A minibinder against a Fulvivirga IPExxxVDY family protein

The starting design is an 80-residue helical minibinder. It rests its second and third helices, and the loop between them, against a helix and neighbouring loops of its target, an IPExxxVDY family protein from Fulvivirga. All structures and binding effects here are computational predictions, with no experimental measurement behind them.

Target sequence: MKKTKLIVDFEYDFELLGITSSAKFHKLCWSINQGLHTHLKKIEDHVAHDKTGRDMLIMNAKHEDESCEIYLYKNKSPDNESQLILPELPHFDYVLKIIGRFQTFASEEVLKQLREVKYIEYIAEISIDKLKSKDNFLH

Starting binder: GYQEGLKELKDYIKKVKKKDVREDQQENLDILKDFVKKDDLAKEFLEEIKEEAEEKAKKDPNFKIVVSVAEELIKILESQ

Predicted starting complex, target first:
């Protein structure tokens, strides 16, 4: 399919939240699961490509239920600290991706709940429209 | 085998007495217990927990309990 540009543009129907946290990945996953009553599980590393076209492996965890999919990404690759899934905003330690299937999860409600999570020091919505790196979040 | 080893470790975790564990060690043990309960064992997570506990054990030997539990869980994963 050579006309995937339009299909790729439709693939960006997710929301991103940036998280600042000094907690290690397992502890943040556990804390989010306690606060949102989710089941983020570590899955196989996410493969993206940096600006030079090299593979970039990113630690990630996934929650899926009938209403949504949620991914938590560690911003810096464990193999190479100069490779980030979100290089435009390197001050975030983690990025949370939310995909709503029936619009039962609104980012505002998730954001409100996440602000009560113990190990989240700062959280903010990330505007996808202007991200050059938005393809990094495609699976 | 694998199911027998996991059962043995669940029993070991239940036997760790609260009097032998401090508050910040307790959180790490609670995380480990939750991973075992939900069958969410991931080697990368267990290695993170082990590394963190090893650093803390340099000042507080009581963290060796957390290291031991993490090591046994890693062995169970590697035996599958």
């Amino acid at each position: 399919m050579k006309k995937t540009k339009l299909i790729v543009d439709f693939e960006y129907d997710f929301e991103l939240l940036g998280i600042t946290s000094s907690a290690k990945f397992h502890k943040l996953c556990w804390s989010i699961n306690q606060g949102l009553h989710t089941h983020l599980k570590k899955i196989e590393d996410h493969v993206a490509h940096d600006k030079t076209g090299r593979d970039m492996l990113i630690m990630n965890a996934k929650h899926e239920d009938e209403s949504c999919e949620i991914y938590l990404y560690k911003n810096k690759s464990p193999d190479n600290e100069s490779q980030l899934i979100l290089p435009e905003l390197p001050h975030f330690d983690y990025v949370l991706k939310i995909i709503g299937r029936f619009q039962t999860f609104a980012s505002e409600e998730v954001l409100k709940q996440l602000r009560e999570v113990k190990y989240i020091e700062y959280i903010a919505e990330i505007s996808i429209d202007k991200l050059k790196s938005k393809d990094n979040f495609l699976h | 085998g694998y199911q027998e080893g996991l059962k043995e470790l669940k029993d070991y975790i239940k036997k760790v007495k609260k009097k032998d564990v401090r508050e910040d060690q307790q959180e790490n043990l609670d995380i480990l217990k939750d991973f075992v309960k939900k069958d969410d064992l991931a080697k990368e997570f267990l290695e993170e927990i082990k590394e963190e506990a090893e650093e803390k054990a340099k000042k507080d030997p009581n963290f060796k309990i957390v290291v031991s539990v993490a090591e046994e869980l890693i062995k169970i994963l590697e035996s599958q």

The binder's I31, F35, F45 and I49 gather around target H26, while I31 also reaches target K27 and W30. Acidic binder residues surround this patch, several facing target lysines. Each design is made from the best so far, which we call the reference, and compared with it.

We begin with E48G. Binder E48, in the third helix, packs against target K24 and hydrogen-bonds to H26 and to the backbone of F25 and H26. Where this mutation is made, predicted affinity falls sharply. The model finds no reliable pose, probably because glycine gives up those side-chain bonds and also favors helices poorly.

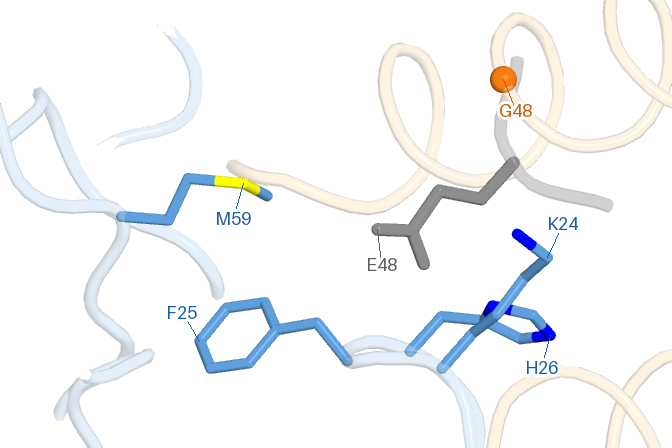
E48G overlaid on the reference pose near target K24, F25 and H26, with the old side chain gray, the new one orange and target residues blue. Here and below, any dashes link polar atoms that lie close in one sampled model; the text counts only contacts that most of the models share.

Next come E27M and F45A. Binder E27, in the second helix, packs on target W30 and Y119, hydrogen-bonds to Y119 and forms a salt bridge with K118. Binder F45, in the third, lies against target F25, H26, C29 and K42. This variant is expected to lose much of its affinity, and its placement is uncertain. Losing either the charge or the ring could be responsible.

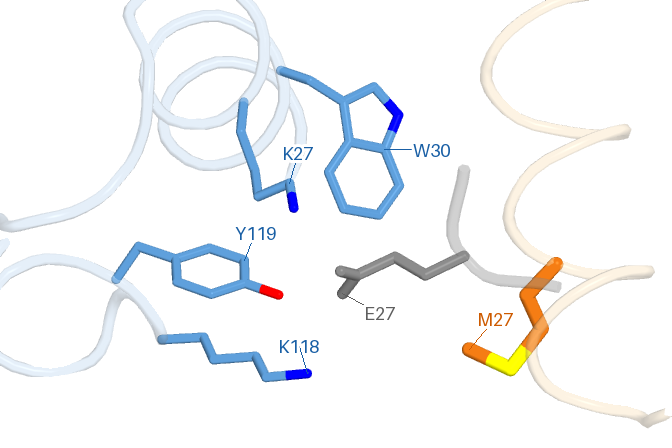
E27M overlaid on the reference pose near target W30, K118 and Y119.

E27Y changes only the glutamate that pairs with target K118. If the binder is edited this way, it is predicted to bind far less strongly. No clear pose emerges. Tyrosine can hydrogen-bond but is bulky and neutral, suggesting that the site prefers an acid.

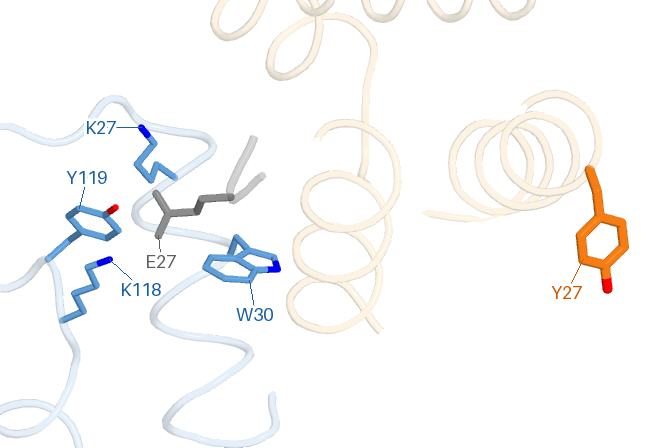
E27Y overlaid on the reference pose near target W30, K118 and Y119.

Now take N28W with E48I. Binder N28, in the second helix, only grazes target K27, while E48 bonds to the target backbone. In this variant, modelled recognition is much poorer, with no settled arrangement. Isoleucine cannot make the glutamate's hydrogen bonds, though the large tryptophan may also contribute.

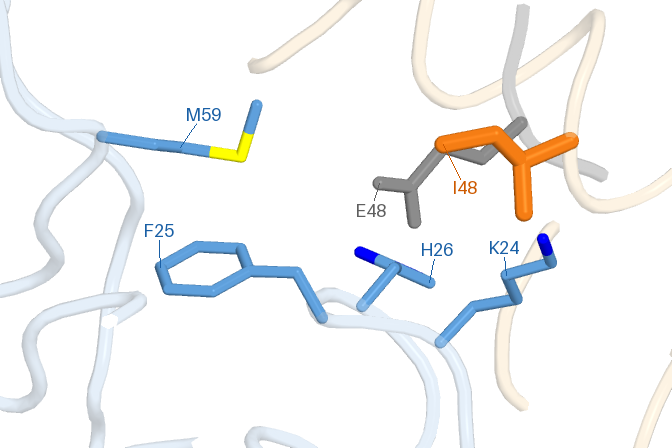
E48I beside target K24, F25 and H26.

E44K reverses a charge in the third helix, where binder E44 packs on target K42 and sits near the like charge of target D45. With this mutation, computed affinity drops steeply and the pose becomes unreliable. Facing K42 with another lysine may cost more than relieving the repulsion from D45 gains.

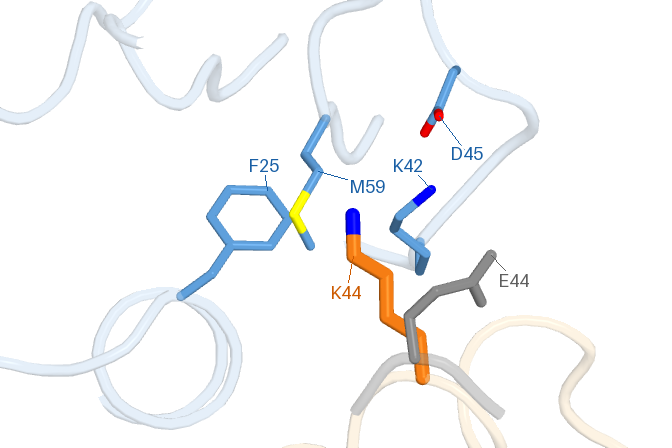
E44K overlaid on the reference pose near target K42 and D45.

E44Q neutralizes the same position and comes with E52Y. Binder E52, farther along that helix, packs on target K24 and pairs with K27. The variant is predicted to lose a great deal of affinity and has no dependable pose. Both mutations remove acids near target lysines, so we cannot apportion the loss.

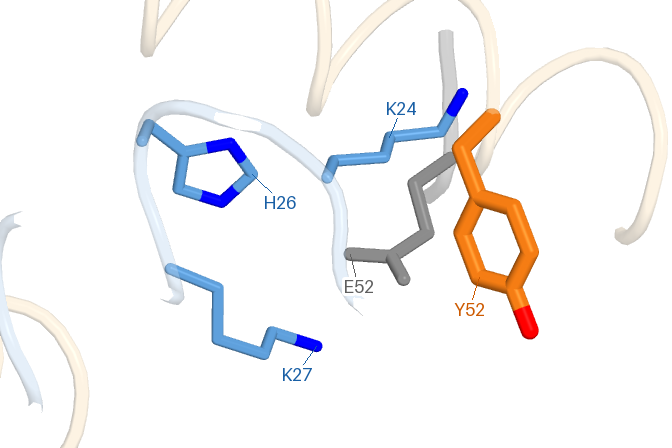
E52Y overlaid on the reference pose near target K24, H26 and K27.

D34T alters a second-helix aspartate that rests on target W30. So edited, the binder is expected to bind much more weakly, and the model cannot place it with confidence. Threonine's branching suits helices poorly, but the old contact alone does not explain the effect.

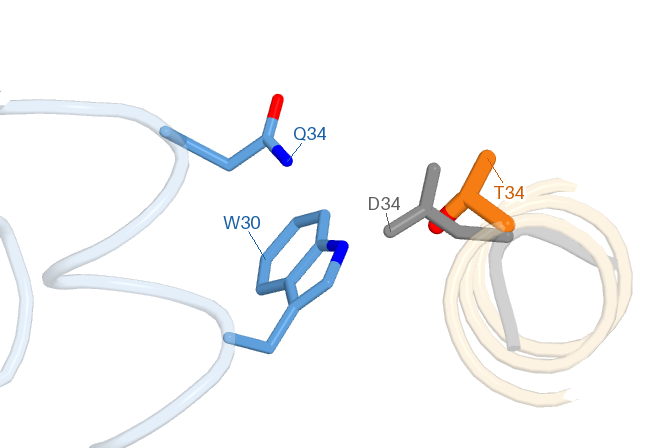
D34T overlaid on the reference pose near target W30 and Q34.

E48F puts a ring in place of the glutamate that bonds to target F25 and H26. Predicted recognition is far poorer, and no pose is convincing. Aromatic neighbours might seem inviting, but the exposed backbone there probably needs a polar partner.

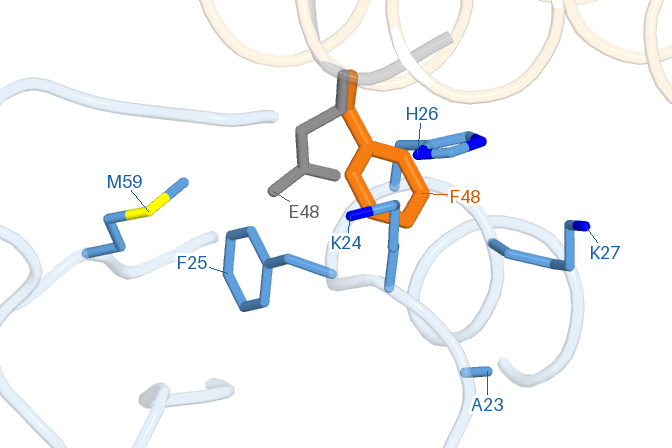
E48F overlaid on the reference pose near target K24, F25 and H26.

D34L replaces the aspartate on target W30 with a hydrophobic side chain. Here modelled affinity falls a long way, leaving no trustworthy pose. Leucine is comfortable in helices, so the loss it shares with threonine may instead reflect the missing negative charge.

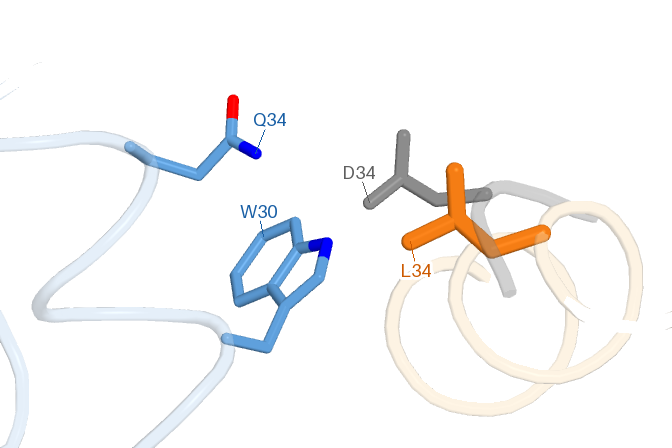
D34L beside target W30 and Q34.

E52M swaps the acid beside target K24 and K27 for a flexible, neutral chain. This variant is computed to lose affinity heavily, and its position is unresolved. Methionine could still pack along a lysine, so charge attraction likely matters to this reference.

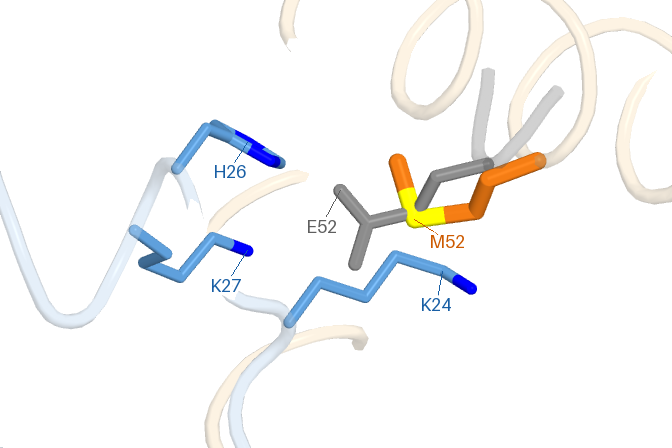
E52M overlaid on the reference pose near target K24, H26 and K27.

F45E places an acid where the binder's ring meets target F25, H26, C29 and K42. With that change, the binder is predicted to bind far more weakly, without a clear pose. Despite the nearby lysine, this largely nonpolar patch seems a poor home for a charge.

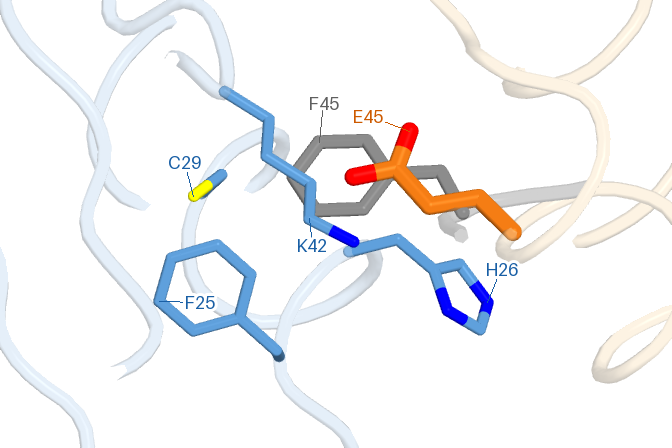
F45E beside target F25, H26, C29 and K42.

K38P and E48R arrive together. Binder K38 ends the second helix and brushes target Q34 and H39, while E48 lies against target K24. Computed recognition is much worse, and the placement is doubtful. Proline may distort the helix, and arginine brings a positive charge toward a lysine; either could do the damage.

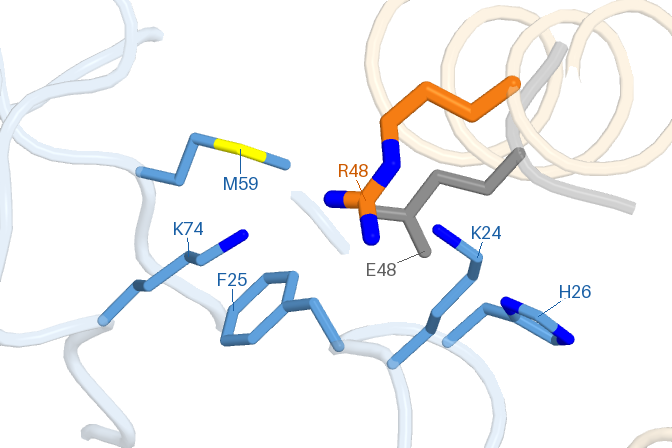
E48R overlaid on the reference pose near target K24, F25 and H26.

F45L and E48M change neighbouring turns of the third helix, both in contact with target F25 and H26. Where both are made, predicted affinity plunges and no stable placement is found. Leucine offers less surface and methionine lacks the carboxylate, but their effects are not separated.

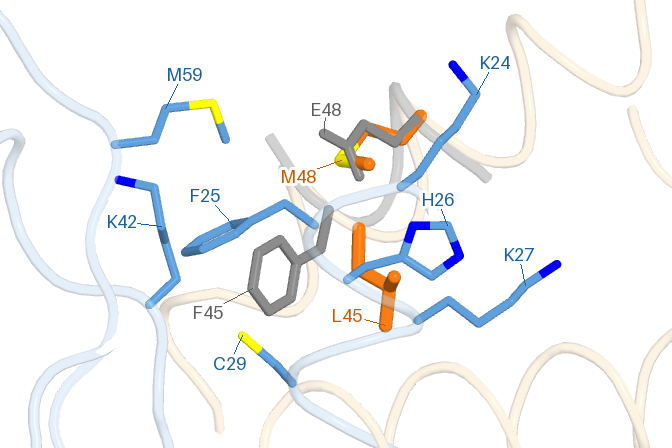
E48M and F45L overlaid on the reference pose near target K24, F25, H26 and C29.

E48N with E52Y replaces the two glutamates that pack on target K24. The variant is expected to lose much of its affinity, again with an uncertain pose. Asparagine can hydrogen-bond but is shorter and neutral, and tyrosine cannot form the salt bridge to target K27. Either may matter.

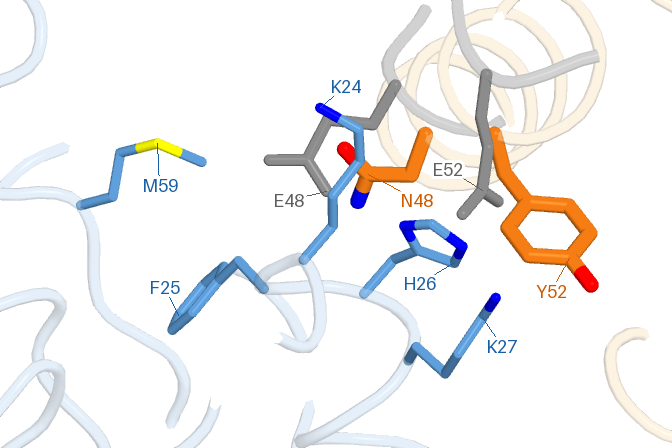
E48N and E52Y overlaid on the reference pose near target K24, H26 and K27.

E48D shortens the acid that bonds to target F25 and H26 by one carbon. Edited this way, the binder is predicted to bind less strongly, a plain loss but milder than the others at this position. The pose remains uncertain. Charge seems to help, with glutamate's reach apparently needed too.

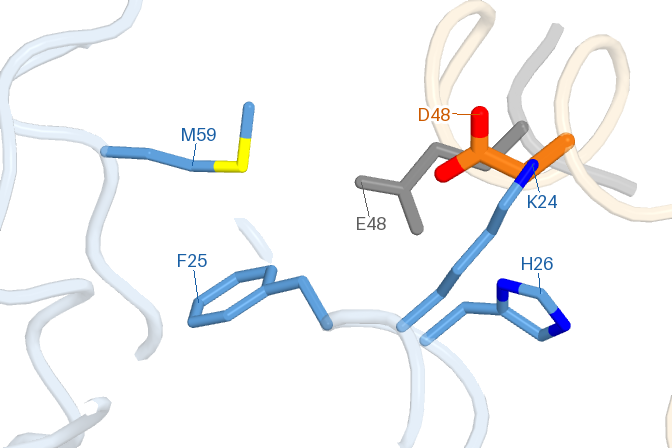
E48D beside target K24, F25 and H26.

Consider N28E with D40L. Binder N28 grazes target K27, and binder D40, in the loop, hydrogen-bonds to target H39 and packs on H39 and K41. In this variant, predicted recognition is far better, and it becomes the reference.

Binder E28 now hydrogen-bonds to target H26 and forms a salt bridge with K27. Binder L40 gives up target H39 but packs on K41, while binder D39 gains a salt bridge and a backbone hydrogen bond to that lysine. Binder F35 also reaches target W30. The added charge pairing and a resettled loop plausibly both help, though neither mutation is tested alone.

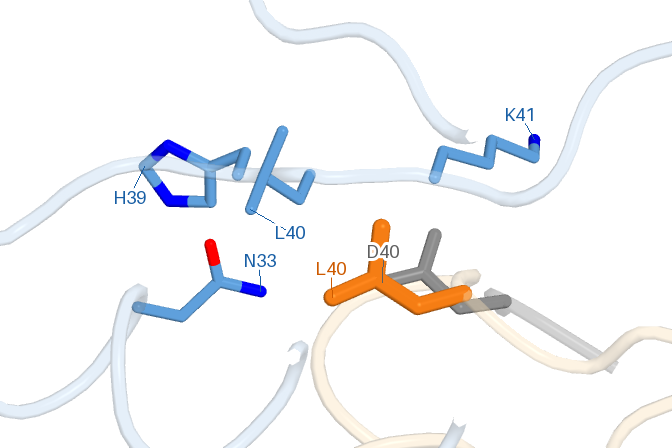
D40L beside target N33, H39, L40 and K41.

On this new reference we make F35T and L40M. Binder F35 packs on target H26 and W30, and binder L40 on target K41. With these mutations, modelled affinity drops sharply. T35 makes no lasting contact, and M40 touches target H39 and K41. Binder E28 loses its bond to target H26, and binder D39 its bonds to K41. Removing the ring may loosen the interface, but methionine could share the blame.

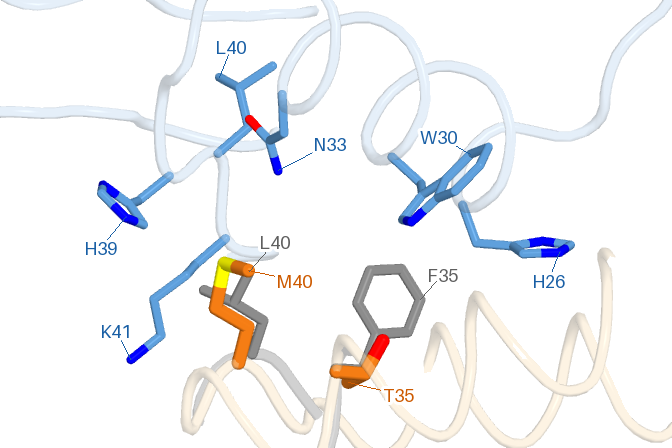
L40M and F35T beside target H26, W30, H39 and K41.

L40R and F45L change the loop leucine on target K41 and the ring against target F25, H26, C29 and K42. This variant is predicted to suffer a large loss of affinity. R40 packs on target H39 instead of K41, and L45 no longer reaches C29. Binder I31 gains target H26, but binder F35 loses target W30 and binder E44 loses target K42. Repulsion from K41 and thinner packing are both plausible causes.

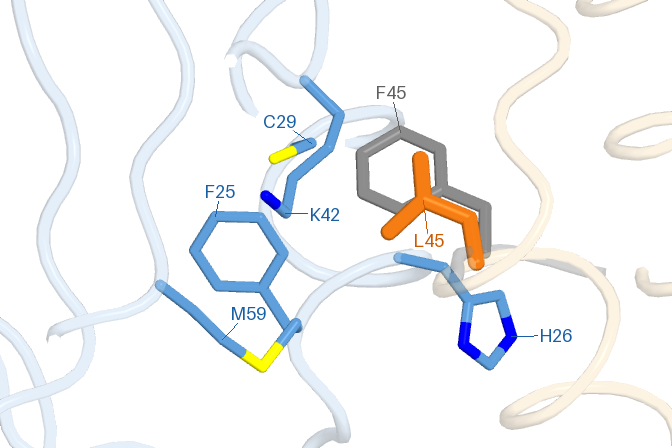
F45L beside target F25, H26, C29 and K42.

F63W enlarges a ring in the binder's fourth helix that has no lasting target contact. With this mutation, the binder is expected to bind more strongly, and it becomes the reference. W63 also stays clear of the target, and binder E52 loses its salt bridge to target K27. The contacts do not explain the gain, which might come from packing within the binder.

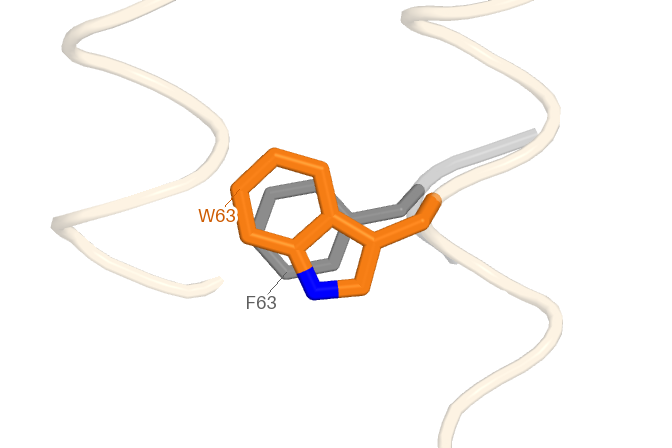
F63W, with no target residue close enough to be drawn.

The best design overall carries N28E, D40L and F63W. Its interface is modelled with confidence, and its predicted binding is far better than that of the start.

Final binder: GYQEGLKELKDYIKKVKKKDVREDQQEELDILKDFVKKDLLAKEFLEEIKEEAEEKAKKDPNWKIVVSVAEELIKILESQ

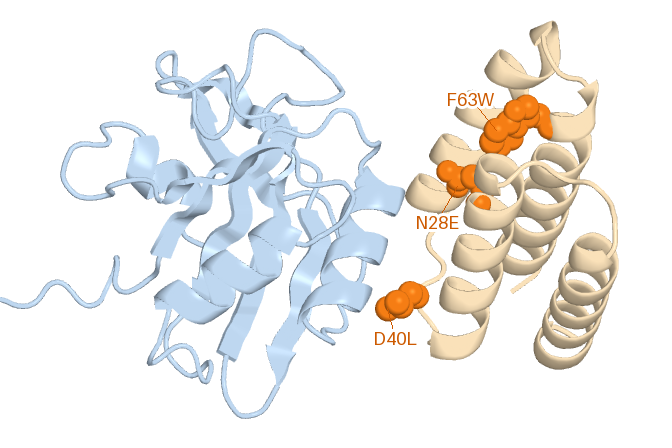
The final complex, with the target pale blue, the binder pale orange and the side chains that differ from the start as orange spheres.

What does this target want? The predictions favor a hydrophobic center ringed by acids. Binder F45 covers target F25, H26 and C29, and binder F35 spans target H26 and W30, with binder I31 and I49 alongside. A full-length glutamate at binder position 48 bonds to the target backbone, and binder E27 meets target K118 and Y119. Binder E28, paired with target K27, and binder L40, beside D39 at target K41, are favored as a combination. Away from the interface, tryptophan is preferred at binder position 63.

The predictions argue against shrinking the interface rings, putting a charge at binder position 45, or introducing positive side chains opposite target lysines. They also favor keeping binder D34, E44 and E52, although these are varied only in the starting design, and the final one does without E52's salt bridge.